# Reshaping a minibinder for L-rhamnose mutarotase

A lysine juts from a helix of the target, L-rhamnose mutarotase from a Christensenellaceae bacterium, and a 76-residue minibinder curls around it. All structures here are computed, and every effect on binding comes from calculation rather than experiment.

Target sequence: MKKRYCFVIEINEDQMEDYVALHKNPWPETLKGLKDAGADELVIYRYKNFSILFYECEDINKVYKLWGANETCPKWNERLKNAYKISPKIDGSGDVETLEKIFDLNQQLAGKLEPY

Starting binder: SEAEKLNKQFEKLYKELEAAAKKGDKKKANEVITKGKKVKKKLVEEIKKDPKTDVAPYQAFLKAQLEYEEAVAASQ

This is the structural model for those sequences.
């Protein structure tokens, strides 16, 4: 069953425009690697110097463990090494801290809100 | 566990790759990298079973592999 996750990464102010540009024209191998890792959907919004990531997938921690086993992951992380104000755990080194879901129209129409 | 056995294999492969690279032994280095790809396929299957599977020894080996491949490309 596919779940919905959201988390936020703070980006250094002087790196934010490069971060946005890279994500608008990403490496094809990063796209393939994330899809192969089980990211059914990944949509990223920018708000000021924050990157807001929405995932649909079975298990976000599994996605990042499989992504962390992909040869592109360390190259992508090296490209972005100065972007993050606080290094996120998105390479499989730990569990991703996600935001609390507080509303889901279709789940609540079906009778209950699930945590993801 | 199978994941622990695979990760010990990556620790060994890491050392073998470093030694081969220092000696300039491209045949041995490529053999180690090829074996690493086979062990990685098994590690991926373990991750599918348990997302808490430790990937750090593989990631260290992968970093060494990429550094070696970059050095070889630069020498051509």
């Amino acid at each position: 069953m596919k779940k919905r996750y959201c988390f936020v990464i703070e980006i250094n102010e002087d790196q934010m425009e490069d971060y946005v540009a890279l994500h608008k024209n990403p490496w094809p191998e990063t796209l393939k690697g994330l899809k192969d890792a089980g990211a059914d959907e990944l949509v990223i919004y920018r708000y000021k110097n924050f990157s807001i990531l929405f995932y649909e997938c079975e298990d976000i921690n599994k996605v990042y463990k499989l992504w962390g086993a992909n040869e592109t992951c360390p190259k992508w992380n090296e490209r972005l090494k100065n972007a993050y104000k606080i290094s996120p755990k998105i390479d499989g080194s730990g569990d991703v801290e996600t935001l609390e879901k507080i509303f889901d129209l279709n789940q609540q129409l079906a009778g209950k809100l699930e945590p993801y | 566990s199978e994941a622990e056995k695979l990760n010990k294999q990556f620790e060994k492969l890491y050392k073998e790759l470093e030694a081969a690279a220092k000696k300039g032994d491209k045949k041995k280095a490529n053999e180690v990298i090829t074996k690493g790809k086979k062990v990685k396929k098994k590690l991926v299957e373990e991750i599918k079973k348990d997302p808490k599977t430790d990937v750090a020894p593989y990631q260290a080996f992968l970093k060494a592999q990429l550094e070696y491949e970059e050095a070889v490309a630069a020498s051509q």

That lysine is the target's Lys65, cradled by the binder's Ile47 in helix 2 and by Pro51, Thr53 and Val55 in the following loop. Binder helix 3 runs past the target's Ala69, Glu71 and Pro74. Each mutant alters the binder and is compared with the baseline, the best design so far.

## Helix 3 and the end of helix 2

Binder Leu62 rests against the target's Glu71 and Pro74. What does L62Q do?

Prediction: The mutant ranks far worse and has no reliable bound pose. A polar amide is probably a poor partner for proline's nonpolar ring.

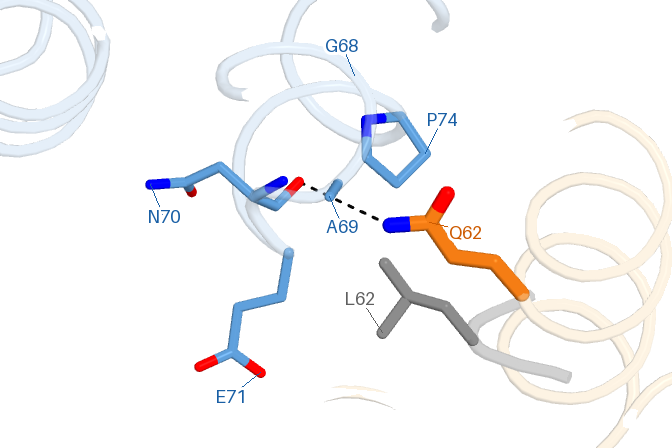
L62Q near target Glu71 and Pro74, with the old side chain gray, the new one orange and target residues blue. Dashes in these pictures mark polar contacts in a single prediction; the discussion ignores those that don't recur across predictions.

Binder Gln65 only grazes the target's Glu71. How does Q65E fare?

Prediction: It ranks worse, and its placement becomes uncertain. The new negative charge may repel Glu71.

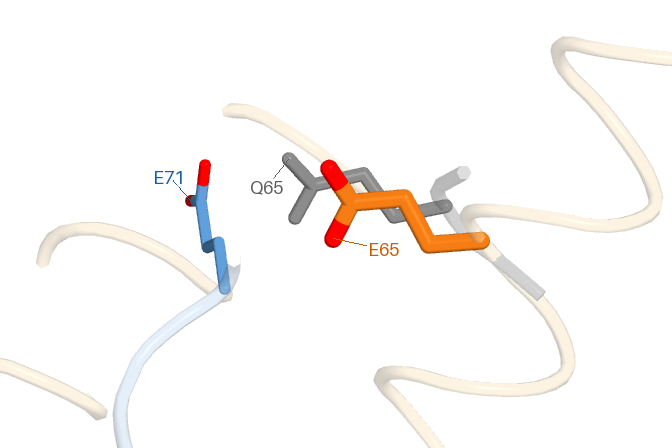
Q65E beside target Glu71.

Binder Lys48 lies against the target's Lys62 and hydrogen-bonds to it through the backbone. What if K48D+L62N changes both this residue and the leucine by target Pro74?

Prediction: The pair is expected to be very harmful, leaving no dependable pose. Both side chains lose nonpolar surface, but their effects cannot be separated here.

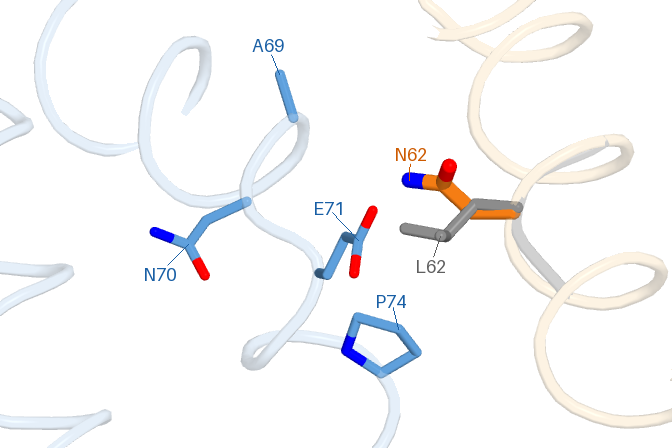
L62N, laid onto the earlier design's pose, near target Glu71 and Pro74.

## The loop and its flanking helices

Val55, in the binder's loop, touches the target's Lys65. What follows from V55Y?

Prediction: The ranking is far worse, with no trustworthy complex. Tyrosine's ring may be too bulky for this space.

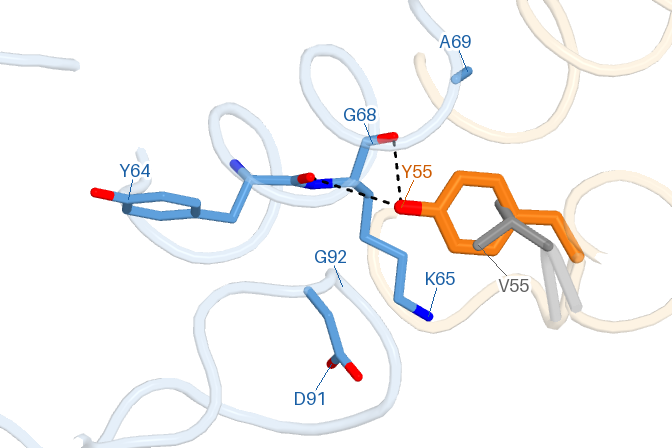
V55Y among target Tyr64, Lys65, Gly68 and Gly92.

Binder Tyr58 leans on the target's Ala69 and hydrogen-bonds to its backbone, while binder Leu66 meets target Pro74 and Lys75. How does Y58K+L66M compare?

Prediction: This mutant ranks worse and lacks a settled pose. Losing the aromatic ring, swapping leucine for a more flexible chain, or both could be responsible.

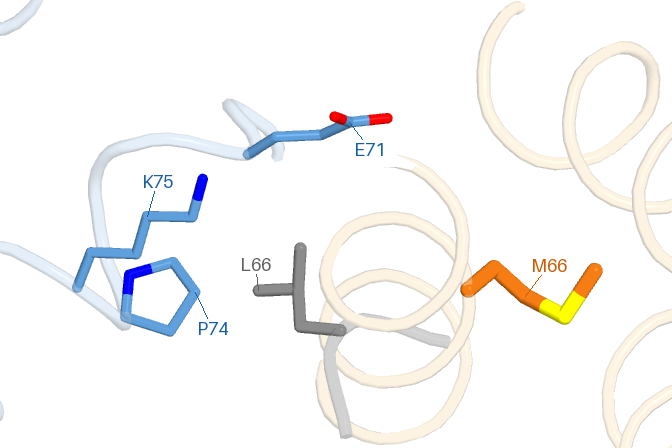
L66M, laid onto the earlier design's pose, near target Pro74 and Lys75.

Binder Asp54 has no lasting target contact, whereas Val55 meets the target's Lys65. What happens with D54N+V55Y?

Prediction: It ranks far worse, again without a reliable pose. V55Y alone does likewise, so removing the neighboring charge brings no apparent rescue.

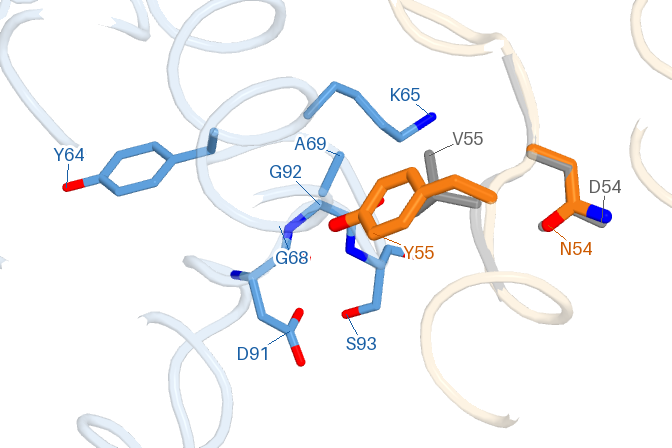
D54N+V55Y, laid onto the earlier design's pose, near target Lys65, Gly68 and Gly92.

What does K48Q do to the binder lysine that lies against the target's Lys62?

Prediction: The mutation is predicted to be harmful, and the binding arrangement is unclear. A backbone hydrogen bond needs no particular side chain, so the loss may involve lysine's longer hydrocarbon stem.

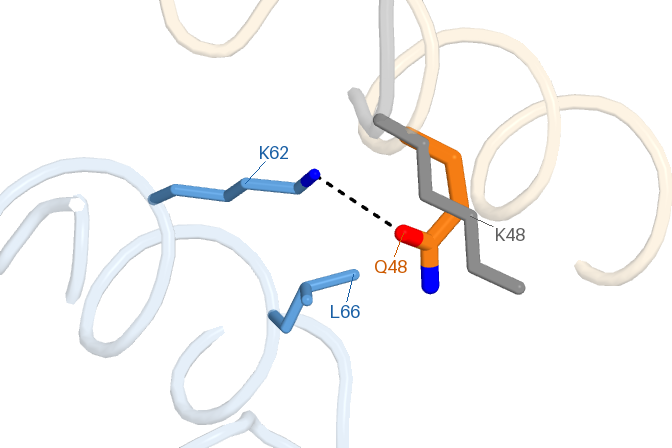
K48Q near target Lys62 and Leu66.

Binder Lys52 forms a salt bridge with the target's Asp95, and Val55 touches target Lys65. Where does K52S+V55I rank?

Prediction: It ranks far better and becomes the baseline. Ser52 gives up the salt bridge and just brushes Lys65, while Ile55 reaches Lys65, Gly68 and Gly92. Binder Tyr58 loses its hydrogen bond to Ala69. Isoleucine's extra carbon may fill space beside the target's glycines, though this pair alone cannot assign credit.

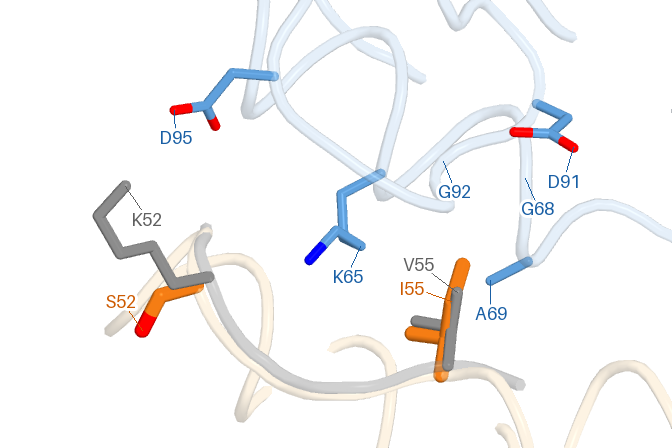
K52S+V55I near target Lys65, Gly68, Gly92 and Asp95.

## Around the target's Ala69 and Lys62

In this baseline, binder Tyr58 still leans on the target's Ala69. What is the effect of Y58V?

Prediction: It is predicted to be harmless, ranking about the same, and the baseline stays. Val58 keeps the Ala69 contact. Binder Gln59 gains contact with Gly68, binder Leu62 trades Pro74 for Ala69, and binder Lys40 loses its hydrogen bond to Ala69's backbone. A smaller nonpolar group seems sufficient here.

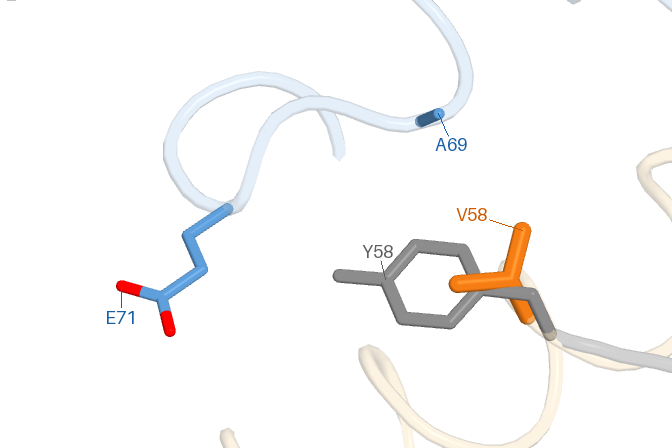
Y58V near target Ala69 and Glu71.

Binder Lys48 still adjoins the target's Lys62. How does K48L perform?

Prediction: The mutant ranks far worse, with no convincing pose. Nonpolar character alone seems insufficient, so lysine's reach, flexibility or charge may matter.

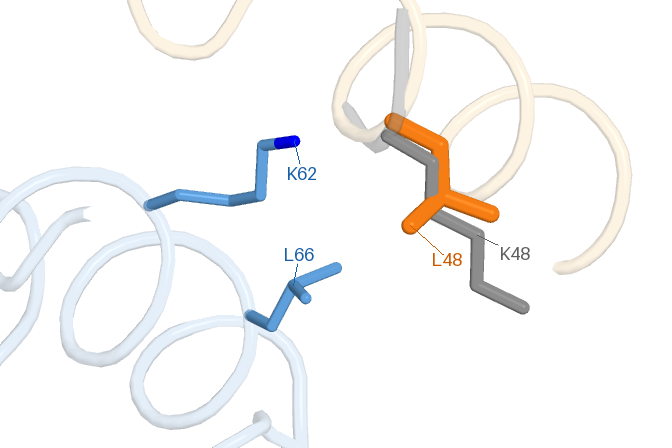
K48L near target Lys62 and Leu66.

Binder Lys48 and Pro51 both touch the target's Lys62, and Pro51's backbone hydrogen-bonds to target Lys65. What comes of K48H+P51K?

Prediction: Together they are predicted to be very harmful. His48 touches target Leu66 instead of Lys62. Lys51 contacts Lys62 and forms a salt bridge with target Asp59, but both positions lose their backbone hydrogen bonds. Removing proline may loosen the loop, although neither mutation can be blamed alone.

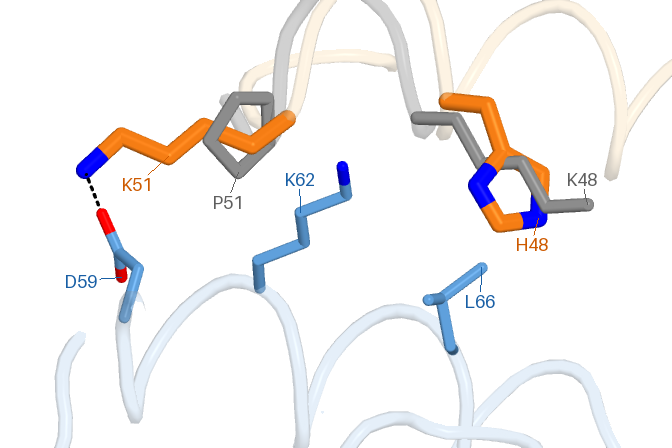
K48H+P51K near target Asp59, Lys62 and Leu66.

## Along the target's Gly68 to Pro74

Binder Leu62 covers the target's Glu71 and Pro74. What does L62N do by itself?

Prediction: It ranks worse. Asn62 scarcely reaches either residue, although binder Tyr58 regains its hydrogen bond to Ala69. As with glutamine, an amide appears to be a poor replacement for leucine's nonpolar surface.

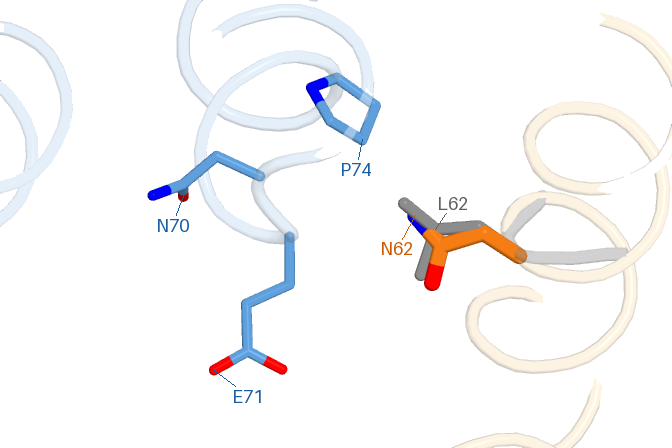
L62N near target Asn70, Glu71 and Pro74.

Binder Ile55 touches the target's Lys65, Gly68 and Gly92. What happens with I55V, leaving Ser52 in place?

Prediction: The ranking is far worse. Val55 retains only Lys65, and Tyr58's hydrogen bond to Ala69 returns. This isolates isoleucine as important to the baseline, probably because it reaches the glycines, whose lack of side chains allows close approach to the target's backbone.

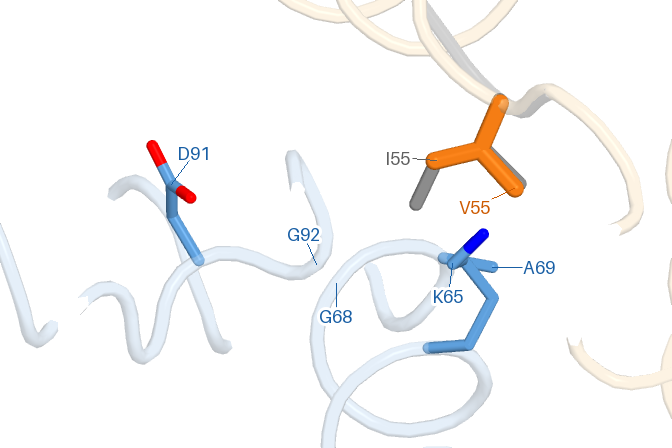
I55V near target Lys65, Gly68 and Gly92.

Binder Lys40, in helix 2, hydrogen-bonds to the backbone of the target's Ala69. How does K40P rank?

Prediction: It ranks far worse. Pro40 makes no lasting target contact, while Tyr58 recovers its bond to Ala69. Y58V loses the Lys40 bond harmlessly, so proline's tendency to distort helices probably contributes.

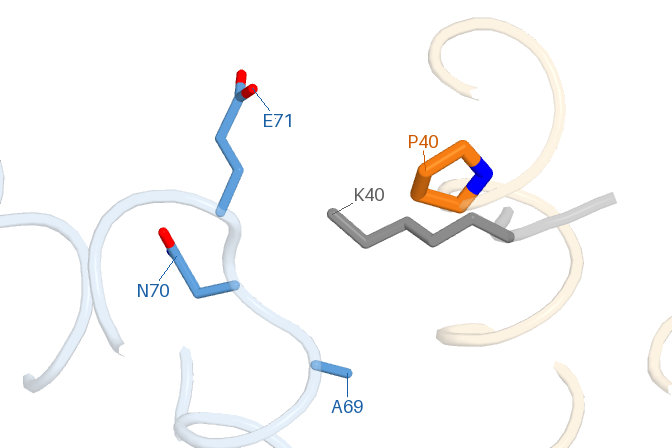
K40P near target Ala69, Asn70 and Glu71.

Binder Ile55 nestles among the target's Lys65, Gly68 and Gly92. What does its isomer do in I55L?

Prediction: The swap is predicted to be harmful. Leu55 touches the same residues and Tyr58's bond to Ala69 reappears, so the contacts do not explain the drop. Isoleucine's branch nearer the backbone may fit more snugly.

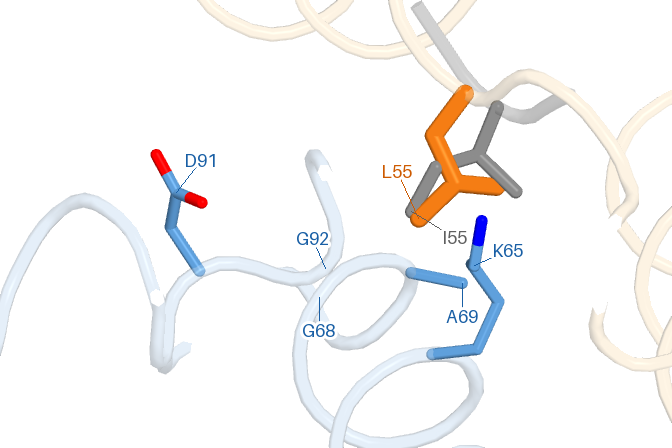
I55L near target Lys65, Gly68 and Gly92.

Binder Tyr58 rests on the target's Ala69. What follows from Y58G?

Prediction: This mutant ranks worse. Gly58 has no persistent target contact, and binder Lys40, Gln59 and Leu62 change partners just as with Y58V. The difference from valine suggests a need for a side chain against Ala69, or a cost from glycine's flexibility in a helix.

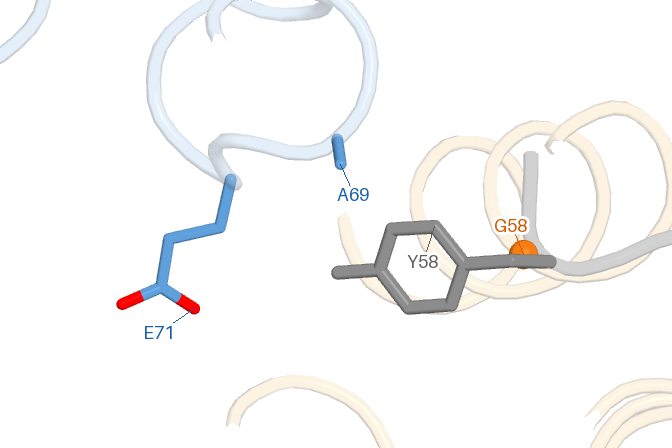
Y58G near target Ala69 and Glu71.

Binder Lys40 donates a hydrogen bond to the target's Ala69 backbone. How does K40R compare?

Prediction: It ranks better and becomes the baseline. Arg40 keeps that bond, and binder Lys37 gains a salt bridge with target Glu71. Arginine's broad, hydrogen-bonding tip may hold helix 2 in a position that favors this pairing.

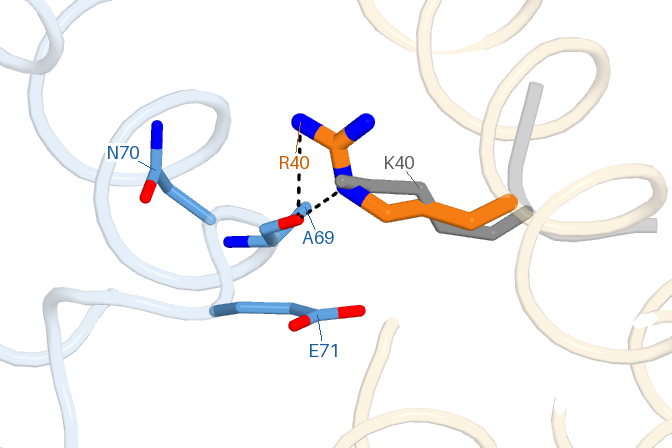
K40R near target Ala69, Asn70 and Glu71.

## What the target wants from a binder

The best design carries K40R+K52S+V55I. It ranks far better than the start, and its interface is predicted with confidence.

Final binder: SEAEKLNKQFEKLYKELEAAAKKGDKKKANEVITKGKKVRKKLVEEIKKDPSTDIAPYQAFLKAQLEYEEAVAASQ

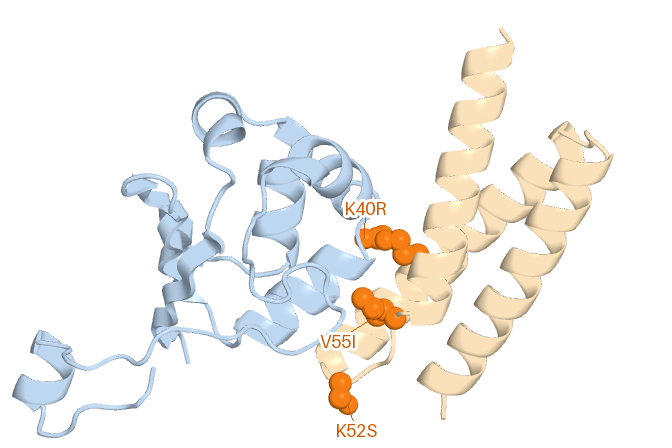
The final complex, with the target pale blue, the binder pale orange and side chains that differ from the start as orange spheres.

The predictions favor a closely fitted nonpolar side chain at binder position 55, against the target's Lys65, Gly68 and Gly92. Isoleucine outranks valine and leucine, while tyrosine does poorly. They also favor leucine at binder position 62, over target Glu71 and Pro74, and tyrosine or valine at 58, against Ala69.

In helix 2, the predictions prefer arginine at 40, bonding to the target's Ala69 backbone while binder Lys37 pairs with Glu71. Lysine at 48 outranks every replacement tried. Binder Ile47, Pro51, Thr53, Gln59 and Leu66 complete the modelled interface, though none is tested alone. The best design does without the salt bridge from position 52.

The predictions disfavor amides at binder position 62, glutamate at 65, proline at 40 and glycine at 58. An added hydrogen bond or salt bridge is no guarantee either: several lower-ranked mutants gain one while losing a close fit elsewhere.